The target is the small, acid-soluble spore protein Tlp from Bacillaceae.

Target sequence: MKANADDRRDNAEKLKSMVQDTIENIHDAEASLEFTDSDIQKKAIKEKNQRRKQSIESMRNEIKDESKQ

Starting minibinder sequence: SINASSENEEEFMRRLRRLEAELDALDRALPGERTEEELHRILRSLRSIAAILRIYLDEIQSLPREERRAIREMIRRIFRRMRAIKRRVERLLQ

Backbone model:
Amino acid sequence: MKANADDRRDNAEKLKSMVQDTIENIHDAEASLEFTDSDIQKKAIKEKNQRRKQSIESMRNEIKDESKQ
Amino acid sequence: SINASSENEEEFMRRLRRLEAELDALDRALPGERTEEELHRILRSLRSIAAILRIYLDEIQSLPREERRAIREMIRRIFRRMRAIKRRVERLLQ
């Protein structure tokens, strides 16, 4: 009996991959800022990136929880 | 299979090739465009392209990772070209 350790490792690897994808989204959205003239649009881009940073934190906490079990 | 690109990936590649063609046209226009009005038109075109690329970055989230990676690399190449054009325009506006 037992697959829980394998399942937790697979979940952790998927979350790590999602974290990396989200980091890349932040960087690419930031690259677009130099071509953005509107303060309203800049704020929207930065706010979306802030939500992406929060999602990364949540995923990293979940990765930590998977490693403790 | 890897040998057959998904229809969604190919559609994004077609859209991106169209944006590259627009950049080609801007590059060709730069040697002849000397007025501030013409240079600002180029800057407005770059802003429009950047907005389109941001939409594509959101839309590719639903694609498999390998397809997203390929599309993202092409988007990054387009941003590099846009940056080079912008720097040339800014030097001409000084």
């Amino acid at each position: 009996m037992k697959a829980n350790a394998d399942d937790r490792r697979d979940n952790a690897e998927k979350l790590k991959s999602m974290v990396q994808d989200t980091i890349e989204n932040i960087h690419d959205a930031e690259a677009s800022l130099e071509f953005t003239d509107s303060d309203i649009q800049k704020k929207a881009i930065k706010e979306k990136n802030q939500r992406r940073k929060q999602s990364i934190e949540s995923m990293r906490n979940e990765i930590k929880d998977e490693s403790k079990q | 299979s890897i040998n057959a690109s998904s229809e969604n990936e190919e559609e994004f590649m077609r859209r991106l090739r169209r944006l590259e063609a627009e950049l080609d046209a801007l590059d060709r226009a730069l040697p002849g465009e000397r007025t501030e009005e013409e240079l600002h038109r180029i800057l407005r075109s770059l802003r429009s392209i950047a907005a389109i690329l941001r939409i594509y970055l959101d839309e590719i989230q639903s694609l498999p990772r390998e397809e997203r990676r390929a599309i993202r690399e092409m988007i990054r190449r387009i941003f590099r070209r846009m940056r080079a054009i912008k720097r040339r325009v800014e030097r001409l506006l000084q």

All structures and binding outcomes described here are computed, and none has been measured experimentally.

## Step 1: Four arginines

With R54L, R68N, R72K and R76S, the binder is predicted to bind far less tightly than the starting design, which remains the running best. In that design, Arg54 on helix 2 hydrogen-bonds to target Ser32 and Thr36, while the three helix 3 arginines form salt bridges along an acidic stripe of target Asp21, Glu24 and Asp28. The variant has no reliable placement, plausibly because so much polar pairing goes at once.

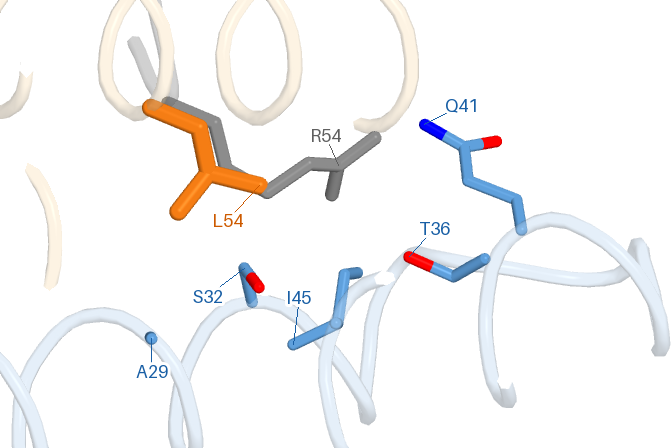
R54L near target Ser32, Thr36 and Ile45, with the old side chain gray, the new one orange and target residues blue. Here and below, any dashes link polar atoms that lie close in one sampled model; some don't hold up in repeat predictions, and the text doesn't count them.

## Step 2: Positions 30, 33, 61 and 74

Following L30P, E33S, Q61R and M74E, predicted binding is reduced. Of the replaced residues, only Gln61 has a steady contact, a hydrogen bond to target Asn25. Arg61 instead lies near the target's positive Lys48 and Arg52, and binder Asp58 loses its salt bridge to the latter. Repulsion is a likely contributor, though proline may also disturb helix 1.

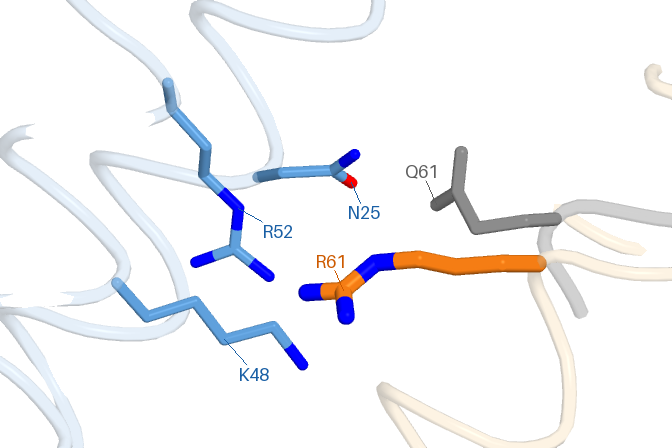
Q61R with target Asn25, Lys48 and Arg52.

## Step 3: Charges on helix 3

Put simply, R69E and M74R are expected to make the binder stick more tightly, and both enter the running best. The contacts do not explain the gain well. Neither original residue touches the target steadily, nor does Arg74, and Glu69 sits near the like-charged target Asp21. Elsewhere, binder Lys86 gains packing against target Glu34, while binder Arg76 loses packing against target Asp28.

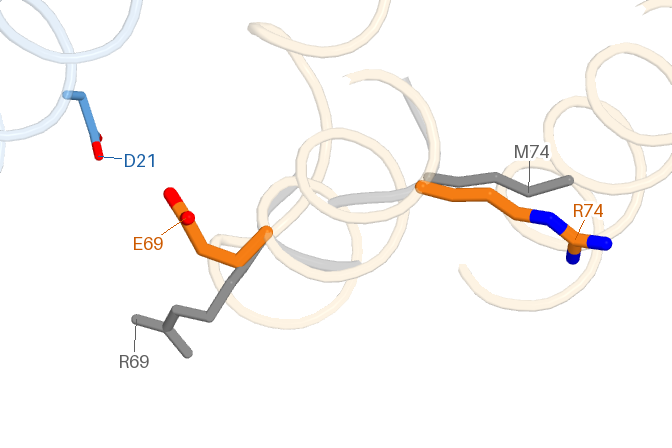
R69E and M74R with target Asp21.

## Step 4: Positions 54, 57, 61 and 82

In the prediction, R54V, L57A, Q61G and M82F seem to hurt binding severely, and no dependable complex emerges. The smaller helix 2 residues cannot reproduce the side-chain hydrogen bonds to target Thr36 and Asn25, and alanine offers target Asp28 less surface than leucine. Phenylalanine also puts a rigid ring where flexible Met82 meets target Phe35. These possible costs cannot be separated.

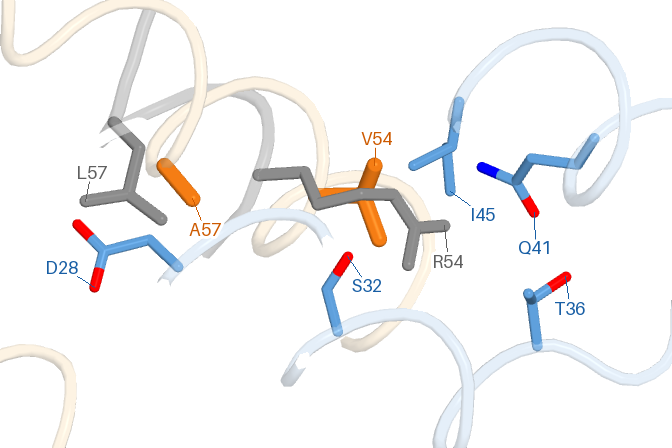
R54V and L57A with target Asp28, Ser32, Thr36 and Ile45.

## Step 5: Positions 47, 57, 61 and 86

Following R47I, L57R, Q61S and K86L, the modelled complex shows greatly impaired binding. The binder sits differently: positions 47 and 86 leave the target's Glu34–Asp37 region, with Ile47 now against target Met18 and Thr22, and Leu86 against target Thr22, Ile23 and Ile26. Binder Arg57 hydrogen-bonds to target Ser32, while Ser61 has no steady partner. The new nonpolar contacts apparently do not make up for the original arrangement.

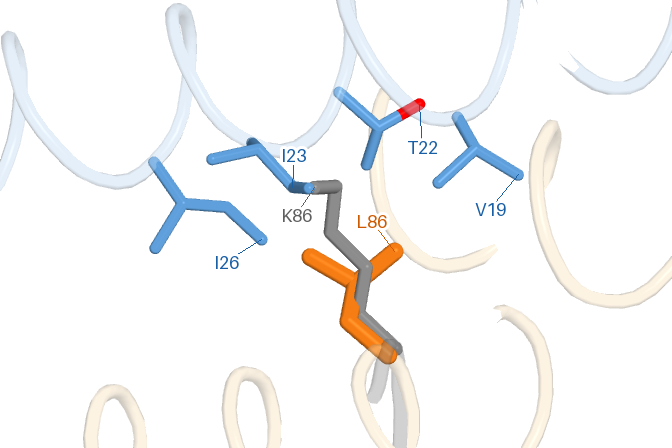
K86L with target Thr22, Ile23 and Ile26, the old binder overlaid on the new pose.

## Step 6: Positions 25 and 61

With A25W and Q61R, the binder is predicted to bind far less tightly, and its position is uncertain. Ala25, on helix 1, has no steady target contact. Arginine again replaces the glutamine that hydrogen-bonds to target Asn25. The repulsion suggested in step 2 may recur, although bulky tryptophan could also upset the binder's own packing.

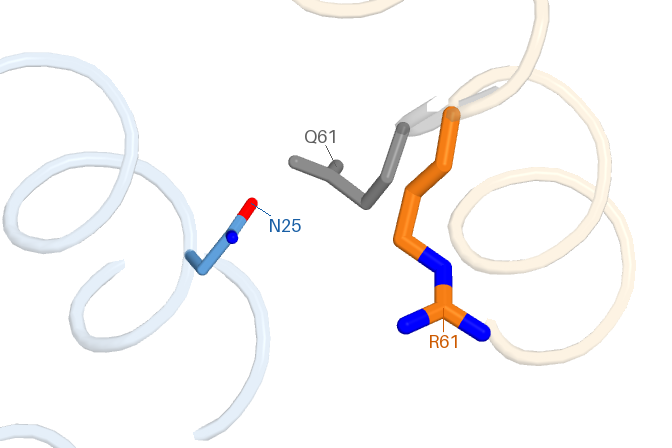
Q61R with target Asn25.

## Step 7: Positions 50 and 68

Following A50L and R68D, computed binding is sharply reduced, with no well-defined bound structure. In the running best, small Ala50 lies against target Phe35, where leucine might crowd the ring. Binder Arg68 pairs with target Asp21, so aspartate would turn an attraction into a repulsion. Either substitution could account for the loss.

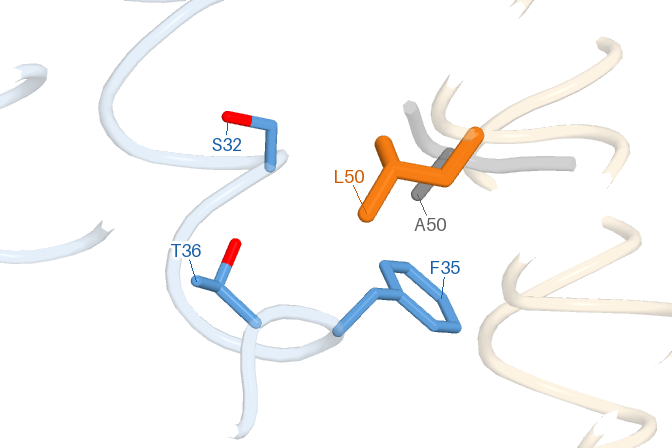
A50L with target Ser32, Phe35 and Thr36.

## Step 8: Positions 54, 57, 68 and 79

R54P, L57H, R68E and F79I are expected to make the binder stick far less tightly. Without a trustworthy complex, the reasons must be inferred. Proline can disrupt helix 2 and removes the hydrogen bond to target Thr36, histidine alters the surface facing target Asp28, and glutamate would confront target Asp21. Isoleucine removes the aromatic ring that rests on target Ser32 and Phe35.

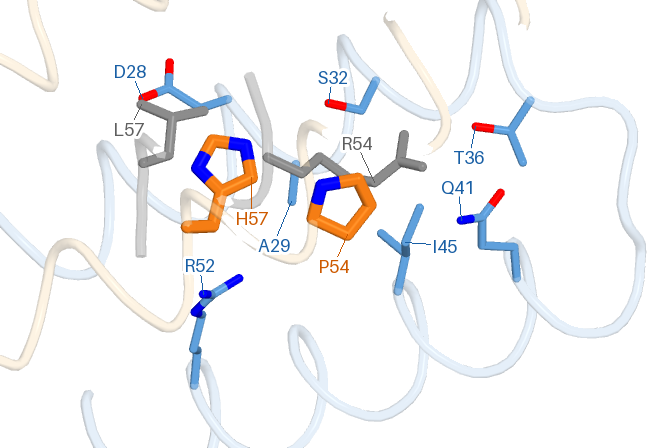
R54P and L57H with target Asp28, Ser32, Thr36 and Ile45.

## Step 9: Positions 72 and 82

As modelled, R72N and M82L seem to hurt binding greatly, leaving the binder without a settled position. Arg72 in the running best lies along target Glu24 and Asp28, forms a salt bridge with the latter and hydrogen-bonds to target Asn25. Short, neutral asparagine is unlikely to do all this. M82L, beside target Phe35, is chemically milder, but its share is unknown.

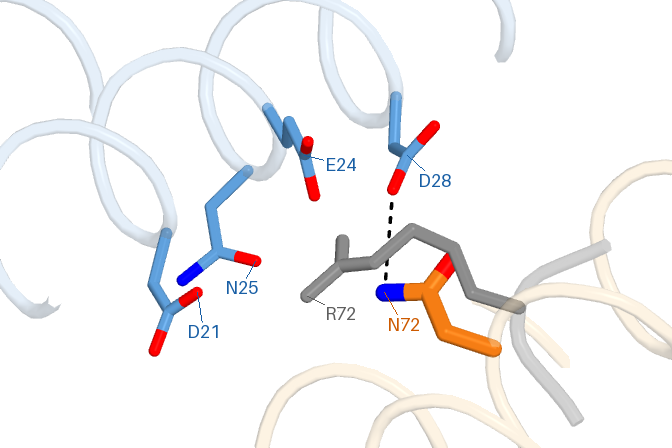
R72N with target Asp21, Glu24, Asn25 and Asp28.

## Step 10: Positions 61, 72, 79 and 83

Following Q61I, R72K, F79Y and R83Q, the predicted complex shows severely impaired binding and no reliable geometry. Binder Gln61 and Arg72, partners of target Asn25, change together. Tyrosine adds a hydroxyl to the ring facing target Ser32 and Phe35, and glutamine cannot keep Arg83's salt bridge to target Glu34. Several modest changes may add up here.

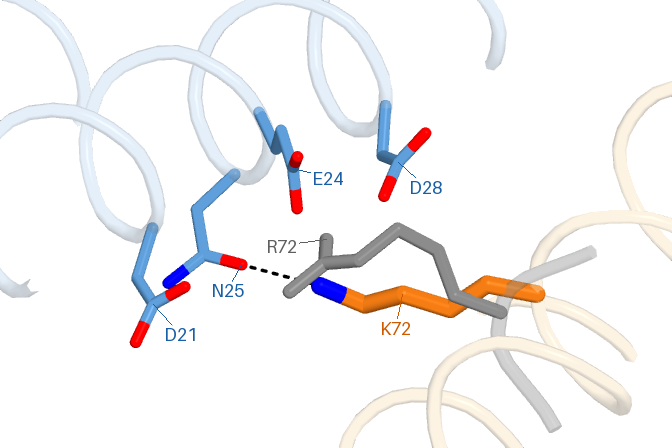
R72K with target Asp21, Glu24, Asn25 and Asp28.

## Step 11: Positions 54, 58, 68 and 82

With R54I, D58R, R68P and M82L, the binder appears in the model to bind far less tightly. Ile54 still touches target Ser32 but loses target Thr36 and Ile45. Binder Arg58 and Pro68 have no steady contacts, so the salt bridges from these positions to target Lys48, Arg52 and Asp21 disappear. Leu82 stays against target Phe35, which points toward the lost polar interactions, or proline within helix 3, as likelier causes.

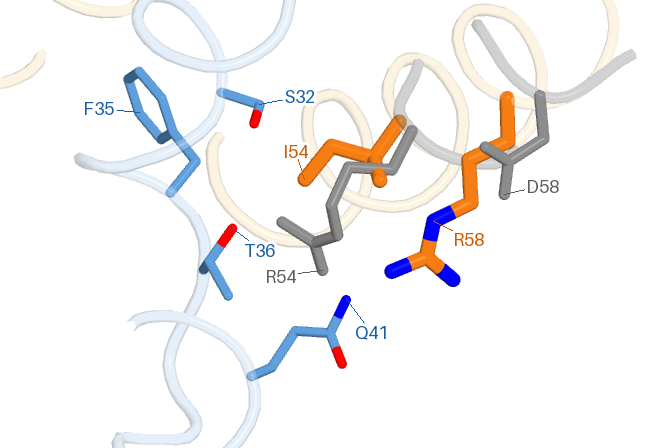
R54I and D58R with target Ser32, Phe35, Thr36 and Gln41, the old binder overlaid on the new pose.

## Step 12: Positions 47 and 72

Following R47Y and R72S, predicted binding is greatly reduced. Tyr47 keeps contact with target Asp37 and adds target Phe35, and binder Arg54 gains a hydrogen bond to the backbone of target Ser32. Ser72 hydrogen-bonds to target Asp28 but gives up arginine's salt bridge, packing and link to target Asn25. The contacts suggest that position 72 bears the main cost.

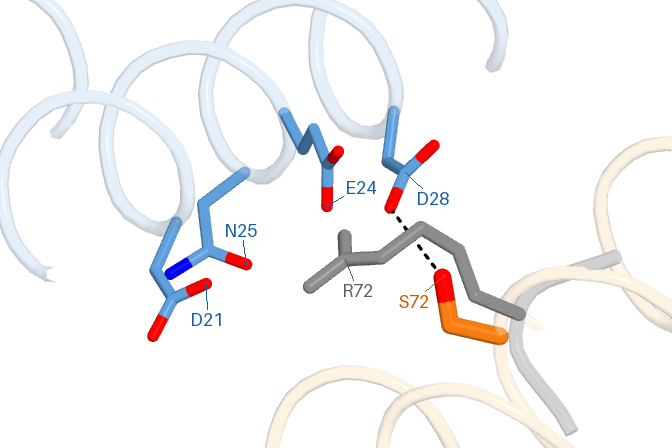
R72S with target Asp21, Glu24, Asn25 and Asp28.

## Step 13: Positions 54 and 86

Put simply, R54L and K86D are predicted to make the binder stick far less tightly, and it cannot be placed with confidence. Leucine cannot supply Arg54's hydrogen bond to target Thr36. Binder Lys86 normally rests on target Glu34 and Phe35 and pairs with the glutamate, whereas aspartate would offer less reach and a repelling charge.

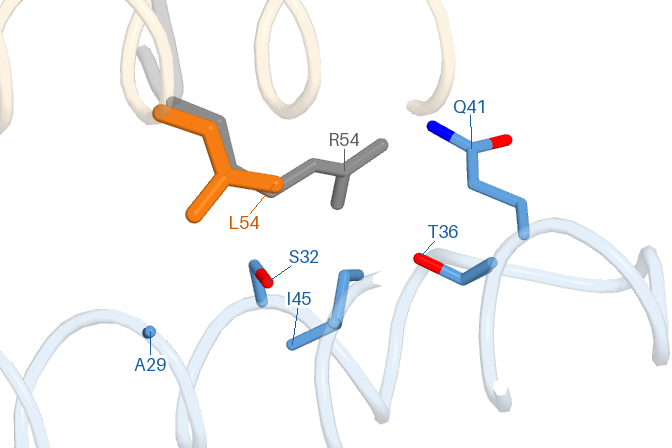
R54L with target Ser32, Thr36 and Ile45.

## Step 14: Positions 72 and 86

R72K and K86W seem to hurt computed binding, so the running best is still that of step 3. Lys72 keeps the hydrogen bond to target Asn25 but loses the contacts with target Glu24 and Asp28, suggesting that charge alone does not replace arginine's broad guanidinium group. Trp86 touches target Phe35 but no longer engages target Glu34, which may also contribute.

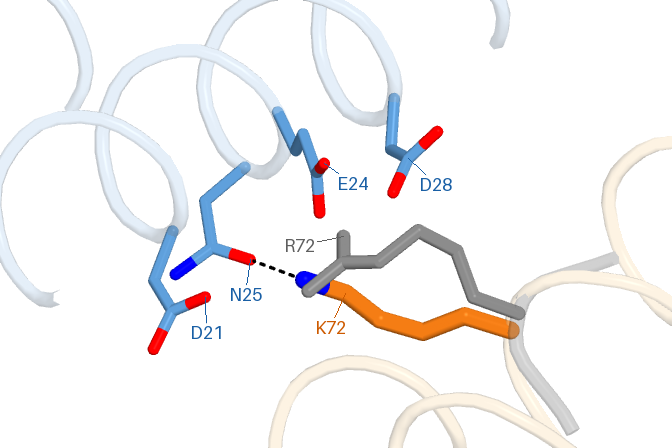
R72K with target Asp21, Glu24, Asn25 and Asp28.

## Step 15: Positions 22, 47, 58 and 68

Following E22R, R47N, D58E and R68K, the modelled complex shows improved binding, and all four join the running best. Glu58 preserves the salt bridges to target Lys48 and Arg52, as Lys68 does with target Asp21. Asn47 hydrogen-bonds to target Asp37 and touches target Phe35, while position 22 still has no steady contact.

Binder Arg72 adds a salt bridge to target Asp21 as binder Arg65 loses its own. Binder Arg54 and Lys86 gain hydrogen bonds to the target backbone at Ser32 and Glu34, respectively, though Lys86 loses its salt bridge. Keeping the charges at 58 and 68 may permit this adjustment, but no single substitution can be credited.

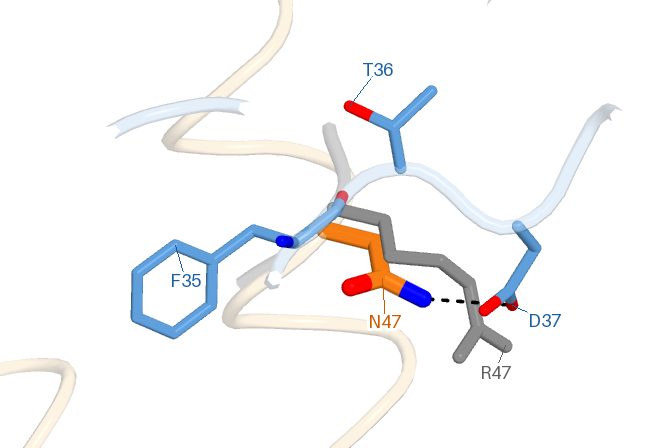
R47N with target Phe35, Thr36 and Asp37.

## Step 16: Positions 44, 47, 50 and 65

With R44Q, N47L, A50G and R65K, the binder is predicted to bind more tightly, and all four are kept. Leu47 lies against target Phe35 and Asp37, while Gly50 only grazes the ring. Binder Arg54 shifts its backbone hydrogen bond from target Ser32 to Phe35 and its packing from target Ile45 to Thr36, and Lys86 regains its salt bridge to target Glu34. Position 44 remains without steady contact, and position 65 still only brushes target Ser17. A closer fit around target Phe35 is a plausible explanation.

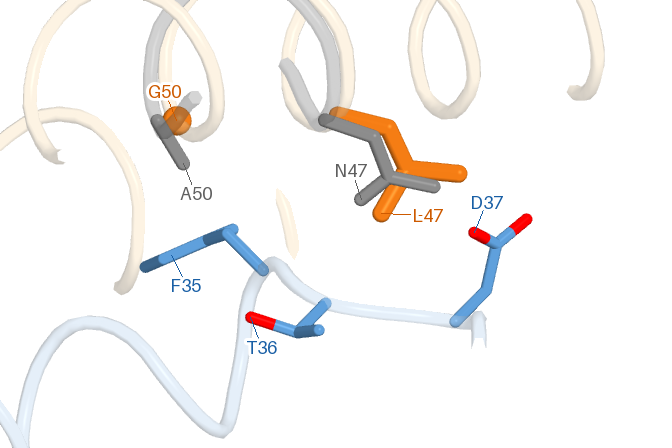
N47L and A50G with target Phe35, Thr36 and Asp37.

## What the target asks of a binder

The best design overall is that of step 16, with a confidently modelled interface and far better predicted binding than the start. It carries E22R, R44Q, R47L, A50G, D58E, R65K, R68K, R69E and M74R.

Final sequence: SINASSENEEEFMRRLRRLEARLDALDRALPGERTEEELHRILQSLLSIGAILRIYLEEIQSLPKEEKEAIRERIRRIFRRMRAIKRRVERLLQ

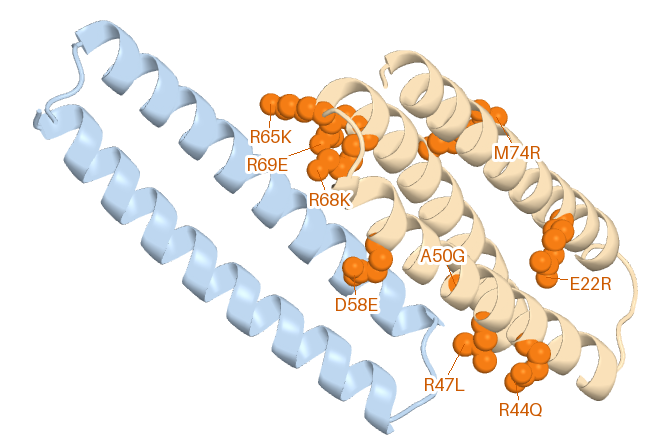
The whole final complex, with the target pale blue, the binder pale orange and side chains that differ from the start as orange spheres.

The predictions favor long, positive side chains on helix 3 facing target Asp21, Glu24 and Asp28: lysine or arginine at binder position 68, and arginine at 72 and 76. On helix 2, they favor aspartate or glutamate at 58 opposite target Lys48 and Arg52, leucine at 57 against target Asp28, and neutral glutamine at 61 for target Asn25.

Around target Phe35, the favored surface is nonpolar, built from binder Leu46, Leu47, Phe79 and Met82, with alanine or glycine at 50. At its rim, binder Arg54 hydrogen-bonds to target Thr36 and the adjacent backbone, while binder Arg83 and Lys86 meet target Glu34.

The predictions disfavor designs that replace binder Arg54, Gln61 or Arg72, reverse the charge at 58, 68 or 86, or put proline in a helix. Because every step combines substitutions, these preferences are inferred from groups of changes. Together they favor keeping the polar network intact while refining the packing around target Phe35.